Antibody Fv design against UPF0235 protein HND58_16935

The starting Fv covered a helix near the C-terminus of the target, the loop that follows it, and the edge of another helix. This surface, which mixes hydrophobic side chains with arginines and accessible backbone, belongs to the Planctomycetota UPF0235 protein HND58_16935, and the sequence shown may be a single domain of it. All structures and effects on binding were computed rather than measured.

Target sequence: MTGGGVISPAEHGVTVRIKAVPGAKRDEIVGVLGDRLKVRVSAPPEGGKANKAICALLAKTLGVKPRDVEIVSGLTNPEKVARVRGIDEATASRYVLGARE

Starting Fv: VH: EVQLVESGGGLVQPGGSLRLSCAASGYTFTSYGMNWVRQAPGKGLEWMGWIYTGSGTTIYADSVKGRFTFSLDTSKSTAYLQMNSLRAEDTAVYYCARSYPPTGLDYWGQGTLVTVSS VL: DIQMTQSPSSLSASVGDRVTITCKASQNIQKRLAWYQQKPGKAPKALIYSADKLMSGVPYRFSGSGSGTDFTLTISSLQPEDFATYYCQQSKGSSLTFGQGTKVEIK

Structure prediction before any mutation:
Amino acid sequence: MTGGGVISPAEHGVTVRIKAVPGAKRDEIVGVLGDRLKVRVSAPPEGGKANKAICALLAKTLGVKPRDVEIVSGLTNPEKVARVRGIDEATASRYVLGARE
Amino acid sequence: EVQLVESGGGLVQPGGSLRLSCAASGYTFTSYGMNWVRQAPGKGLEWMGWIYTGSGTTIYADSVKGRFTFSLDTSKSTAYLQMNSLRAEDTAVYYCARSYPPTGLDYWGQGTLVTVSS
Amino acid sequence: DIQMTQSPSSLSASVGDRVTITCKASQNIQKRLAWYQQKPGKAPKALIYSADKLMSGVPYRFSGSGSGTDFTLTISSLQPEDFATYYCQQSKGSSLTFGQGTKVEIK
């Protein structure tokens, strides 16, 4: 079954399913865990700081501007969904699959 | 240890068809993209396309669109390259190579030779 | 498609020489560039990713630099085993493209 991957097409871009994982010294994309992109954050969860860091990291990784990335699900949950504008599924998938940076 | 093994190469007449296999081992197959790259004798590398093994999403290079198709058997950790309407200029060593994001092809198979001879 | 132009197409150098190979992209690719080494009869081997990051196990005499459109692979002290053809490859676009290759021959 190939439905429901980490990255899915959406209007004007893609969605990315995320698992935020605490305890890193820096923000980084770790890789794929099941159907989610595992993302380490050091920013605290309150006040939307972790979400802002995740969006910035995704924007850098995908080569889009930070304002093109927003968390649309899981605002207070480590299991999140981001919407990313300005990139197609194939390109976004090539940029993040097996990310170890 | 990551390994990629291509197979299915051989001699084929112009207009013929051939299916290549790329058997992968040593990693979670569905977590990485798979690329096909060919190299004509004495020439440089030509990227042919990419398939995301997690969803089956594909990108084809213009040079192979319409004649070549990528597919997967995830239960066998294997990617396939179906080549149709083969021409002499398709003669090459065909490699599969795993994507290493964001930029590179980190593991390559040994290649399999396809000869298209009229 | 983003075109990648390597120079020189070939070069001859002595063991111990500093060798520089350049790669120019037809448009800004940021640092989305990799370098590969291919010896005769063998599959390519990844050397450098993200323009300047060395793959694990690759000798430190290899280095990459550049961003945007102009990129360089440097071998600081050429060794006999470095006789090979070198390719750059961009991954900014939806299509990947390689440079035409640079053959390095030992004098």
């Amino acid at each position: 079954m190939t439905g429901g991957g980490v990255i899915s097409p959406a209007e004007h871009g893609v969605t990315v399913r995320i698992k935020a994982v605490p305890g890193a010294k820096r923000d980084e994309i770790v890789g794929v865990l099941g159907d989610r992109l595992k993302v380490r954050v050091s920013a605290p969860p309150e006040g939307g700081k972790a979400n802002k860091a995740i969006c910035a990291l995704l924007a850098k990784t995908l080569g889009v501007k930070p304002r093109d990335v927003e968390i649309v699900s899981g605002l207070t949950n480590p299991e999140k969904v981001a919407r990313v504008r300005g990139i197609d599924e194939a390109t976004a998938s090539r940029y993040v699959l097996g990310a170890r940076e | 240890e990551v390994q990629l093994v291509e197979s299915g190469g051989g001699l084929v007449q112009p207009g013929g068809s051939l299916r290549l296999s790329c058997a992968a081992s040593g990693y979670t197959f569905t977590s990485y993209g798979m690329n096909w790259v060919r190299q004509a004798p004495g020439k440089g590398l030509e990227w042919m396309g990419w398939i995301y093994t997690g969803s089956g999403t594909t990108i084809y290079a213009d040079s192979v669109k319409g004649r070549f198709t990528f597919s997967l058997d995830t239960s066998k950790s294997t990617a396939y390259l179906q080549m149709n309407s083969l021409r002499a200029e398709d003669t090459a060593v065909y490699y599969c190579a795993r994507s290493y994001p964001p930029t590179g092809l980190d593991y390559w198979g040994q290649g399999t030779l396809v000869t298209v001879s009229s | 498609d983003i075109q990648m132009t390597q120079s020189p197409s070939s070069l001859s150098a002595s063991v111990g020489d500093r060798v520089t190979i350049t790669c120019k992209a037809s448009q800004n690719i940021q640092k989305r560039l990799a370098w590969y080494q291919q010896k005769p009869g063998k599959a390519p081997k990844a050397l450098i990713y993200s323009a300047d990051k060395l793959m694990s196990g690759v000798p430190y005499r290899f280095s990459g630099s550049g961003s945007g459109t102009d990129f360089t692979l440097t071998i600081s002290s050429l060794q006999p085993e470095d006789f090979a053809t070198y390719y750059c490859q961009q991954s900014k676009g939806s299509s990947l493209t390689f440079g035409q290759g640079t053959k390095v021959e030992i004098k």

Numbering is sequential along each chain. Antibody residues are marked VH or VL, and unmarked residues belong to the target. Each candidate was built from and compared with the parent sequence, meaning the best design up to that point.

In the starting model, VH W50 lay against S93 and R94, VH I59 against A90 and R94, and VH Y52 against L97. In CDR-H3, VH Y100 met R100, while VH P101 met Y95 and G98. VL R32 rested on Y95 and hydrogen-bonded to the T61 backbone. CDR-L3 used its own backbone to bond to R94 (from VL S91 and VL G93) and Y95 (from VL K92), and VL L96 also leaned on R94.

Candidate 1. VL R32M/L96D made predicted binding much weaker. No reliable complex emerged, so only the old contacts can be interpreted. In CDR-L1, methionine could not reproduce the hydrogen bond from VL R32 to the T61 backbone. In CDR-L3, aspartate replaced a leucine that had lain against R94. An acid near an arginine looks attractive, but a charge is costly to bury unless its partner is well placed. Either mutation could have been responsible, and the parent sequence was kept.

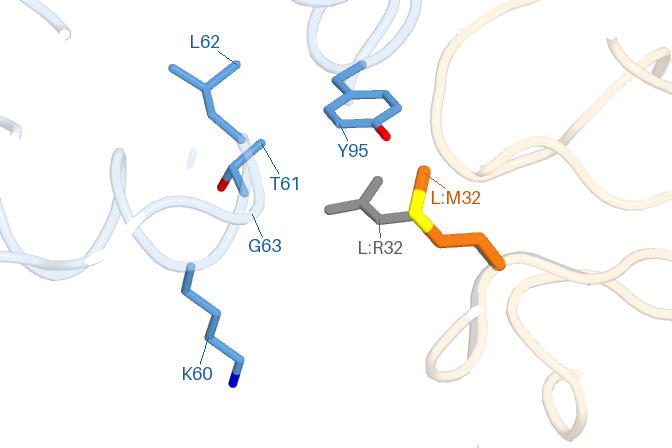
VL R32M overlaid on the parent's pose near T61 and Y95, with the old side chain in gray, the new one in orange and target residues in blue. Dashes in these pictures mark polar contacts in a single prediction; the discussion ignores those that don't recur across predictions.

Candidate 2. VH W50I produced a large predicted loss. The CDR-H2 tryptophan had covered S93 and R94, and with isoleucine the Fv found no dependable pose. A broad, flat indole suits the long side chain of an arginine, and a smaller branched residue probably could not supply that surface. The tryptophan stayed.

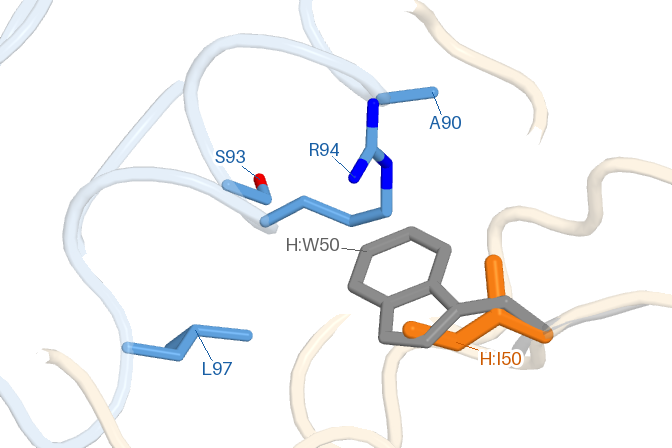
VH W50I overlaid on the parent's pose, with A90, S93, R94 and L97.

Candidate 3. With VH Y52N/T57L/P102T and VL S95P, predicted affinity was far lower, and the binding mode became uncertain. Of the replaced residues, only VH Y52 had held a steady contact, with L97. Removing a proline from CDR-H3 and adding one to CDR-L3 could also have reshaped loops that met the target through neighbouring residues. The effects could not be separated, and none of the mutations was retained.

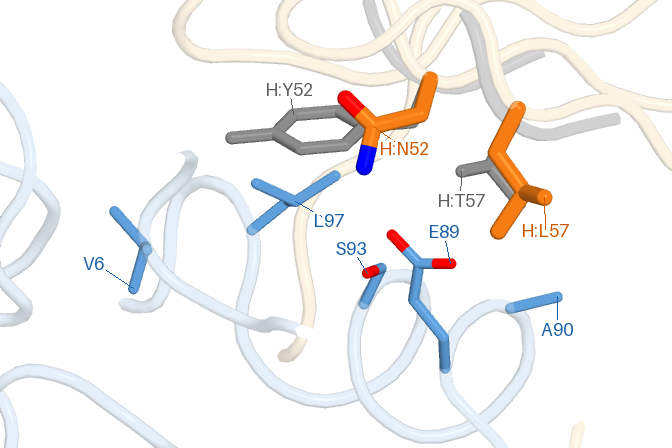
VH Y52N/T57L overlaid on the parent's pose, near E89, A90, S93 and L97.

Candidate 4. VH Y52R was predicted to diminish binding sharply. The tyrosine had rested on L97, whereas the arginine variant could not be placed on the target with confidence. A long, positively charged side chain may fit poorly beside this leucine, on a surface that already carries R94. The parent sequence was unchanged.

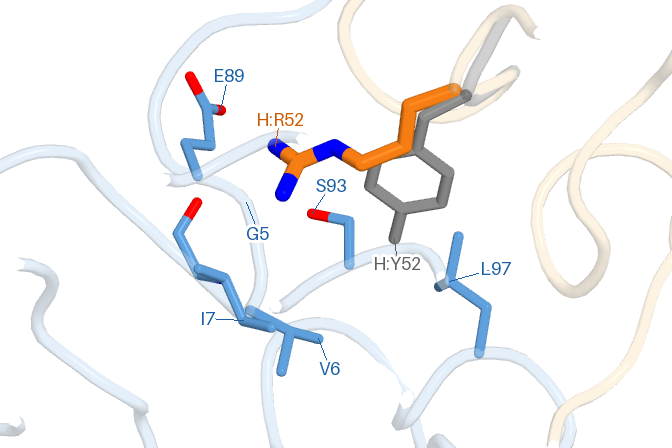
VH Y52R overlaid on the parent's pose, near V6, E89, S93 and L97.

Candidate 5. VH G54N/T57L with VL S91G/L96V made the modelled interaction stronger. In CDR-H2, VH T57 had made no lasting contact, but the leucine lay against E89 and A90, plausibly offering a nonpolar surface to the alanine and the aliphatic part of the glutamate. VH G54 had only grazed T2, and the asparagine also brushed G5, V6, V32 and G34. In CDR-L3, VL G91 kept the backbone hydrogen bond to R94, while the shorter VL V96 drew back from that arginine. The backbone bond to Y95 passed from VL K92 to VL G93, and VL S94 settled against A90. No single mutation could be credited, and the whole set entered the parent sequence.

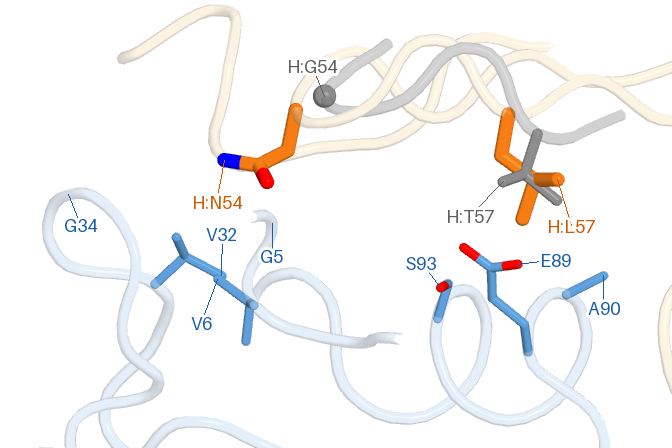
VH G54N/T57L with G5, V6, V32, G34, E89 and A90.

Candidate 6. VH G33I gave a predicted gain. This CDR-H1 glycine had scarcely reached L97, whereas isoleucine fitted against S93, R94 and L97, suggesting that it filled an empty space with hydrophobic surface. VH Y32 also came to lie on A99 and bond to its backbone, and the VH P102 backbone gained a hydrogen bond to R94. In exchange, VH W50 lost contact with S93, VH L57 with A90, and VH P101 with A99. As the only mutation, VH G33I accounted for the net improvement, and it was carried forward.

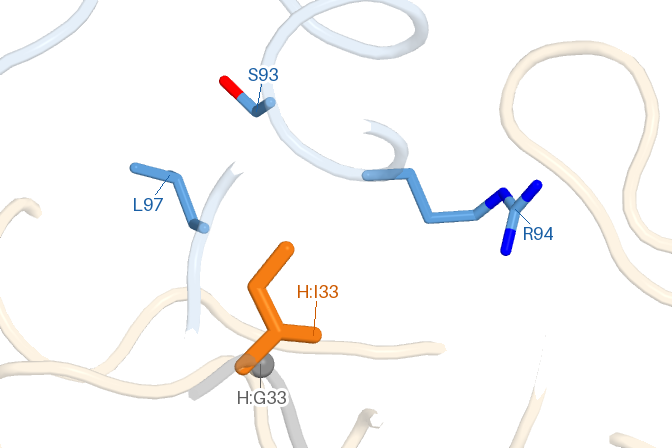
VH G33I with S93, R94 and L97.

Candidate 7. For VH L57I with VL G91L, predicted binding was much weaker, and no credible complex was obtained. VH L57 had lain against E89, and isoleucine, which branches closer to the backbone, may have reached it less well. VL G91 had bonded to R94 through its backbone, an arrangement that a bulky leucine might have crowded. Which mattered more was unresolved, and both mutations were dropped.

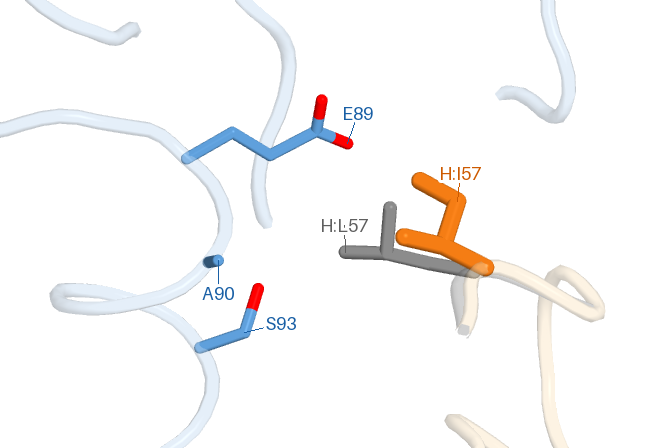
VH L57I overlaid on the parent's pose, with E89, A90 and S93.

Candidate 8. VH Y52D with VL M55Q left predicted affinity about the same. The aspartate traded the tyrosine's contact with L97 for a hydrogen bond to S93, and VL position 55, in CDR-L2, had no steady contact before or after. VH L57 regained A90, VH P101 exchanged V96 for Y95 and A99, and VH Y32 lost its hold on A99. These shifts apparently cancelled out. The ring at VH position 52 thus seemed dispensable in this background, perhaps because VH I33 now covered L97. The parent sequence stayed as it was.

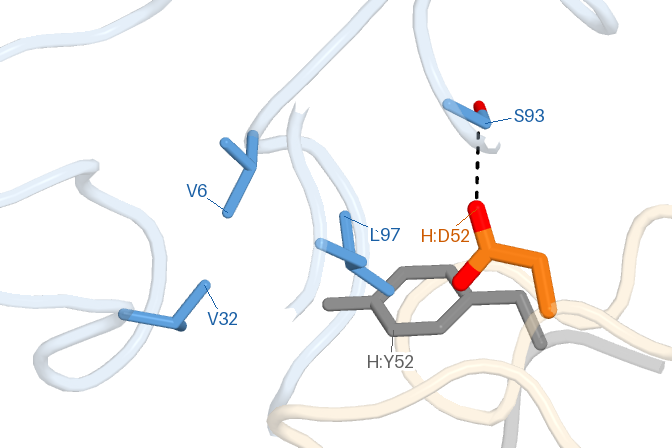
VH Y52D with V6, V32, S93 and L97.

Candidate 9. A large predicted loss followed VH Y52P/S55F, with no trustworthy pose. VH Y52 had contacted L97, while VH S55 had no consistent partner. Proline restricts the backbone and removes an amide hydrogen, so it may have distorted CDR-H2, and phenylalanine may have been too bulky at the loop's tip. Neither was tested alone, and neither was kept.

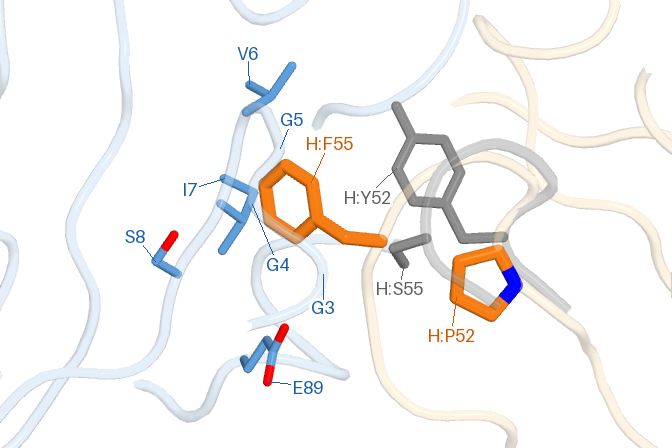
VH Y52P/S55F overlaid on the parent's pose, near G3, G4, G5, V6 and E89.

Candidate 10. VH L57T with VL G91S made the modelled interaction far weaker, and the pose was no longer well defined. Threonine offered less nonpolar reach toward E89 than leucine, and serine added a side chain where glycine had bonded to R94. Yet both were the starting residues, and VL S91 had once made that same backbone bond, so these contacts did not explain the size of the loss. The intervening mutations may have changed what these positions could accept. The reversions were discarded.

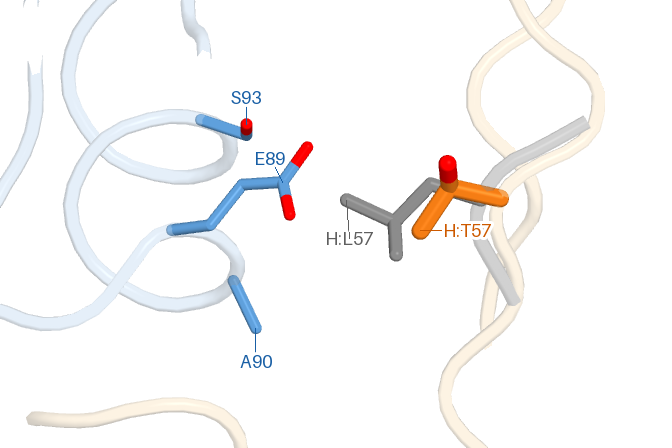
VH L57T overlaid on the parent's pose, with E89, A90 and S93.

Candidate 11. VH Y52D/S99N was predicted to boost binding. In CDR-H3, VH S99 had lacked a steady contact, but asparagine hydrogen-bonded to the backbone of R94 and L97. Its longer amide side chain is well suited to the unpaired backbone groups found where a helix ends. VH D52 only skimmed S93 and L97, giving up the tyrosine's firmer contact. VH L57 regained A90, and VH P102 moved off Y95. Since VH Y52D had been part of the neutral candidate 8, the asparagine was the likelier source of the gain, although it was never isolated. Both mutations joined the parent sequence.

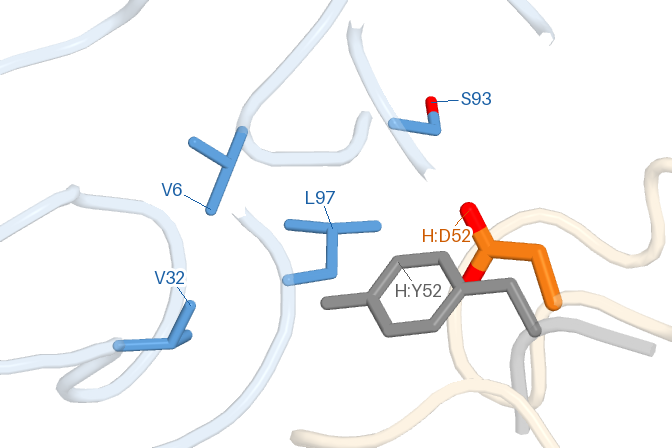
VH Y52D with V6, V32, S93 and L97.

Candidate 12. VH T30S made no appreciable difference to predicted binding. Neither threonine nor serine at this CDR-H1 position engaged the target steadily, so removing a methyl group probably had little to disturb. The threonine was retained.

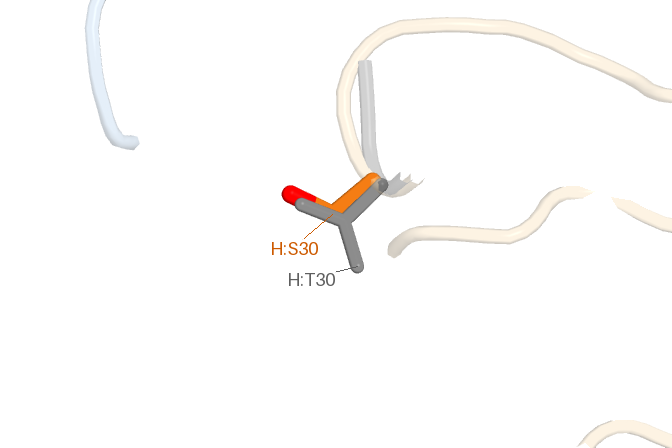
VH T30S, with no target residue close enough to be drawn.

Candidate 13. Predicted affinity was much lower for VH I59M/N99W/P101D with VL G91E, which yielded no convincing complex. Every mutation altered a contact residue. VH I59 had lain on A90, and VH N99 had made backbone-directed bonds that a large tryptophan was unlikely to reproduce. VH P101 had fitted against V96, L97 and G98 while bonding to R100 through its backbone, and that largely nonpolar patch seemed a poor place for aspartate. Glutamate added bulk and charge where VL G91 met R94. The blame could not be apportioned, and the set was rejected.

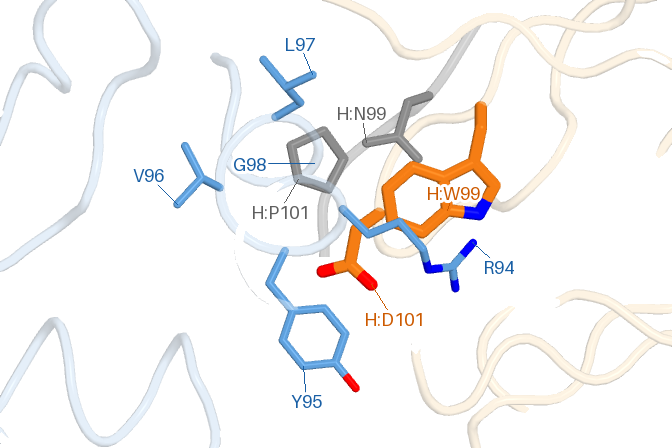
VH N99W/P101D with R94, Y95, V96, L97 and G98.

Candidate 14. VH P102Y weakened the modelled interaction. The proline had only lightly touched R94 and Y95. Tyrosine reached T61, but neighbouring VH P101 lost its contact with L97. The proline may have served mainly to hold CDR-H3 in shape, a role that the new contact did not make up for. It remained in the parent sequence.

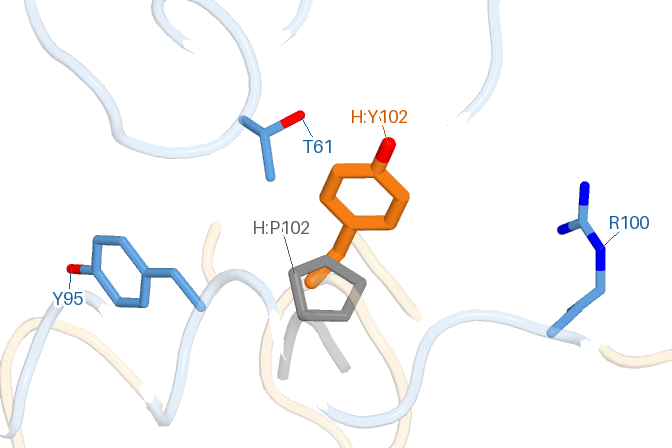
VH P102Y with T61, Y95 and R100.

Candidate 15. VH W50F/L57F/N99D with VL G93F brought a large predicted loss and left the pose unresolved. Phenylalanine shrank the ring that VH W50 had laid over A90 and R94, and added bulk where VH L57 had met E89 and A90. Unlike VH N99, aspartate could not donate hydrogen bonds to backbone carbonyls. A ring replacing VL G93 may have obstructed that residue's backbone bonds to R94 and Y95. Any of these could have contributed, and none was adopted.

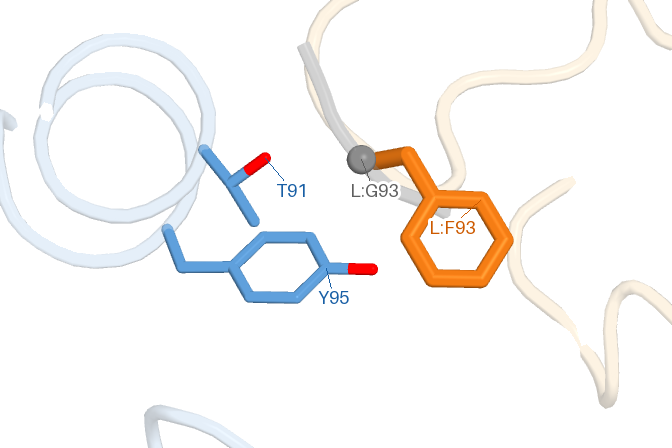
VL G93F with T91 and Y95.

The best design was candidate 11, which differed from the start by VH G33I/Y52D/G54N/T57L/S99N and VL S91G/L96V. Its predicted binding was much stronger than that of the starting Fv, and its interface was modelled with moderate confidence.

Final Fv: VH: EVQLVESGGGLVQPGGSLRLSCAASGYTFTSYIMNWVRQAPGKGLEWMGWIDTNSGLTIYADSVKGRFTFSLDTSKSTAYLQMNSLRAEDTAVYYCARNYPPTGLDYWGQGTLVTVSS VL: DIQMTQSPSSLSASVGDRVTITCKASQNIQKRLAWYQQKPGKAPKALIYSADKLMSGVPYRFSGSGSGTDFTLTISSLQPEDFATYYCQQGKGSSVTFGQGTKVEIK

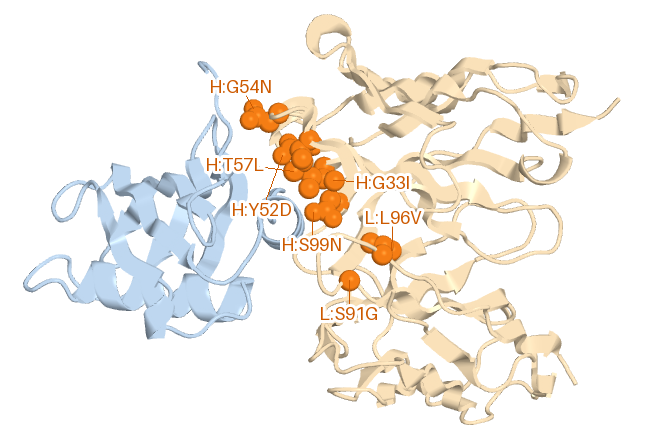
The whole final complex, with the target in pale blue, the Fv in pale orange and side chains that differ from the start as orange spheres.

Overall, the predictions favored a close fit along the target from E89 to R100, centred on R94 and L97. Nonpolar VH side chains covered the helix: VH I33 on S93, R94 and L97, the broad VH W50 on A90 and R94, VH L57 on E89 and A90, and VH I59 on A90. Single mutations supported VH I33 and VH W50 most directly. At the helix end and the following loop, the favored design had an amide, VH N99, bonding to the target backbone, with VH P101 against V96, L97 and G98, and VH Y100 against R100. VH S31 and VH Y32 also met G98. The light chain supplied the long hydrogen-bond donor VL R32 for T61, along with backbone bonds from VL G91 to R94, VL G93 to R94 and Y95, and VL S94 to T91.

The predictions disfavored isoleucine in place of VH W50, arginine at VH position 52 and tyrosine in place of VH P102. Replacing the CDR-L3 glycines, VH L57, VH N99, VH P101 or VL R32 also looked risky, although that evidence came only from combined mutations. VH position 52 accepted a short acid in the later designs, and VH position 30 tolerated serine. In these models, the target rewarded hydrophobic side chains sized to the space along its helix, together with polar groups placed to meet R94 and the nearby backbone.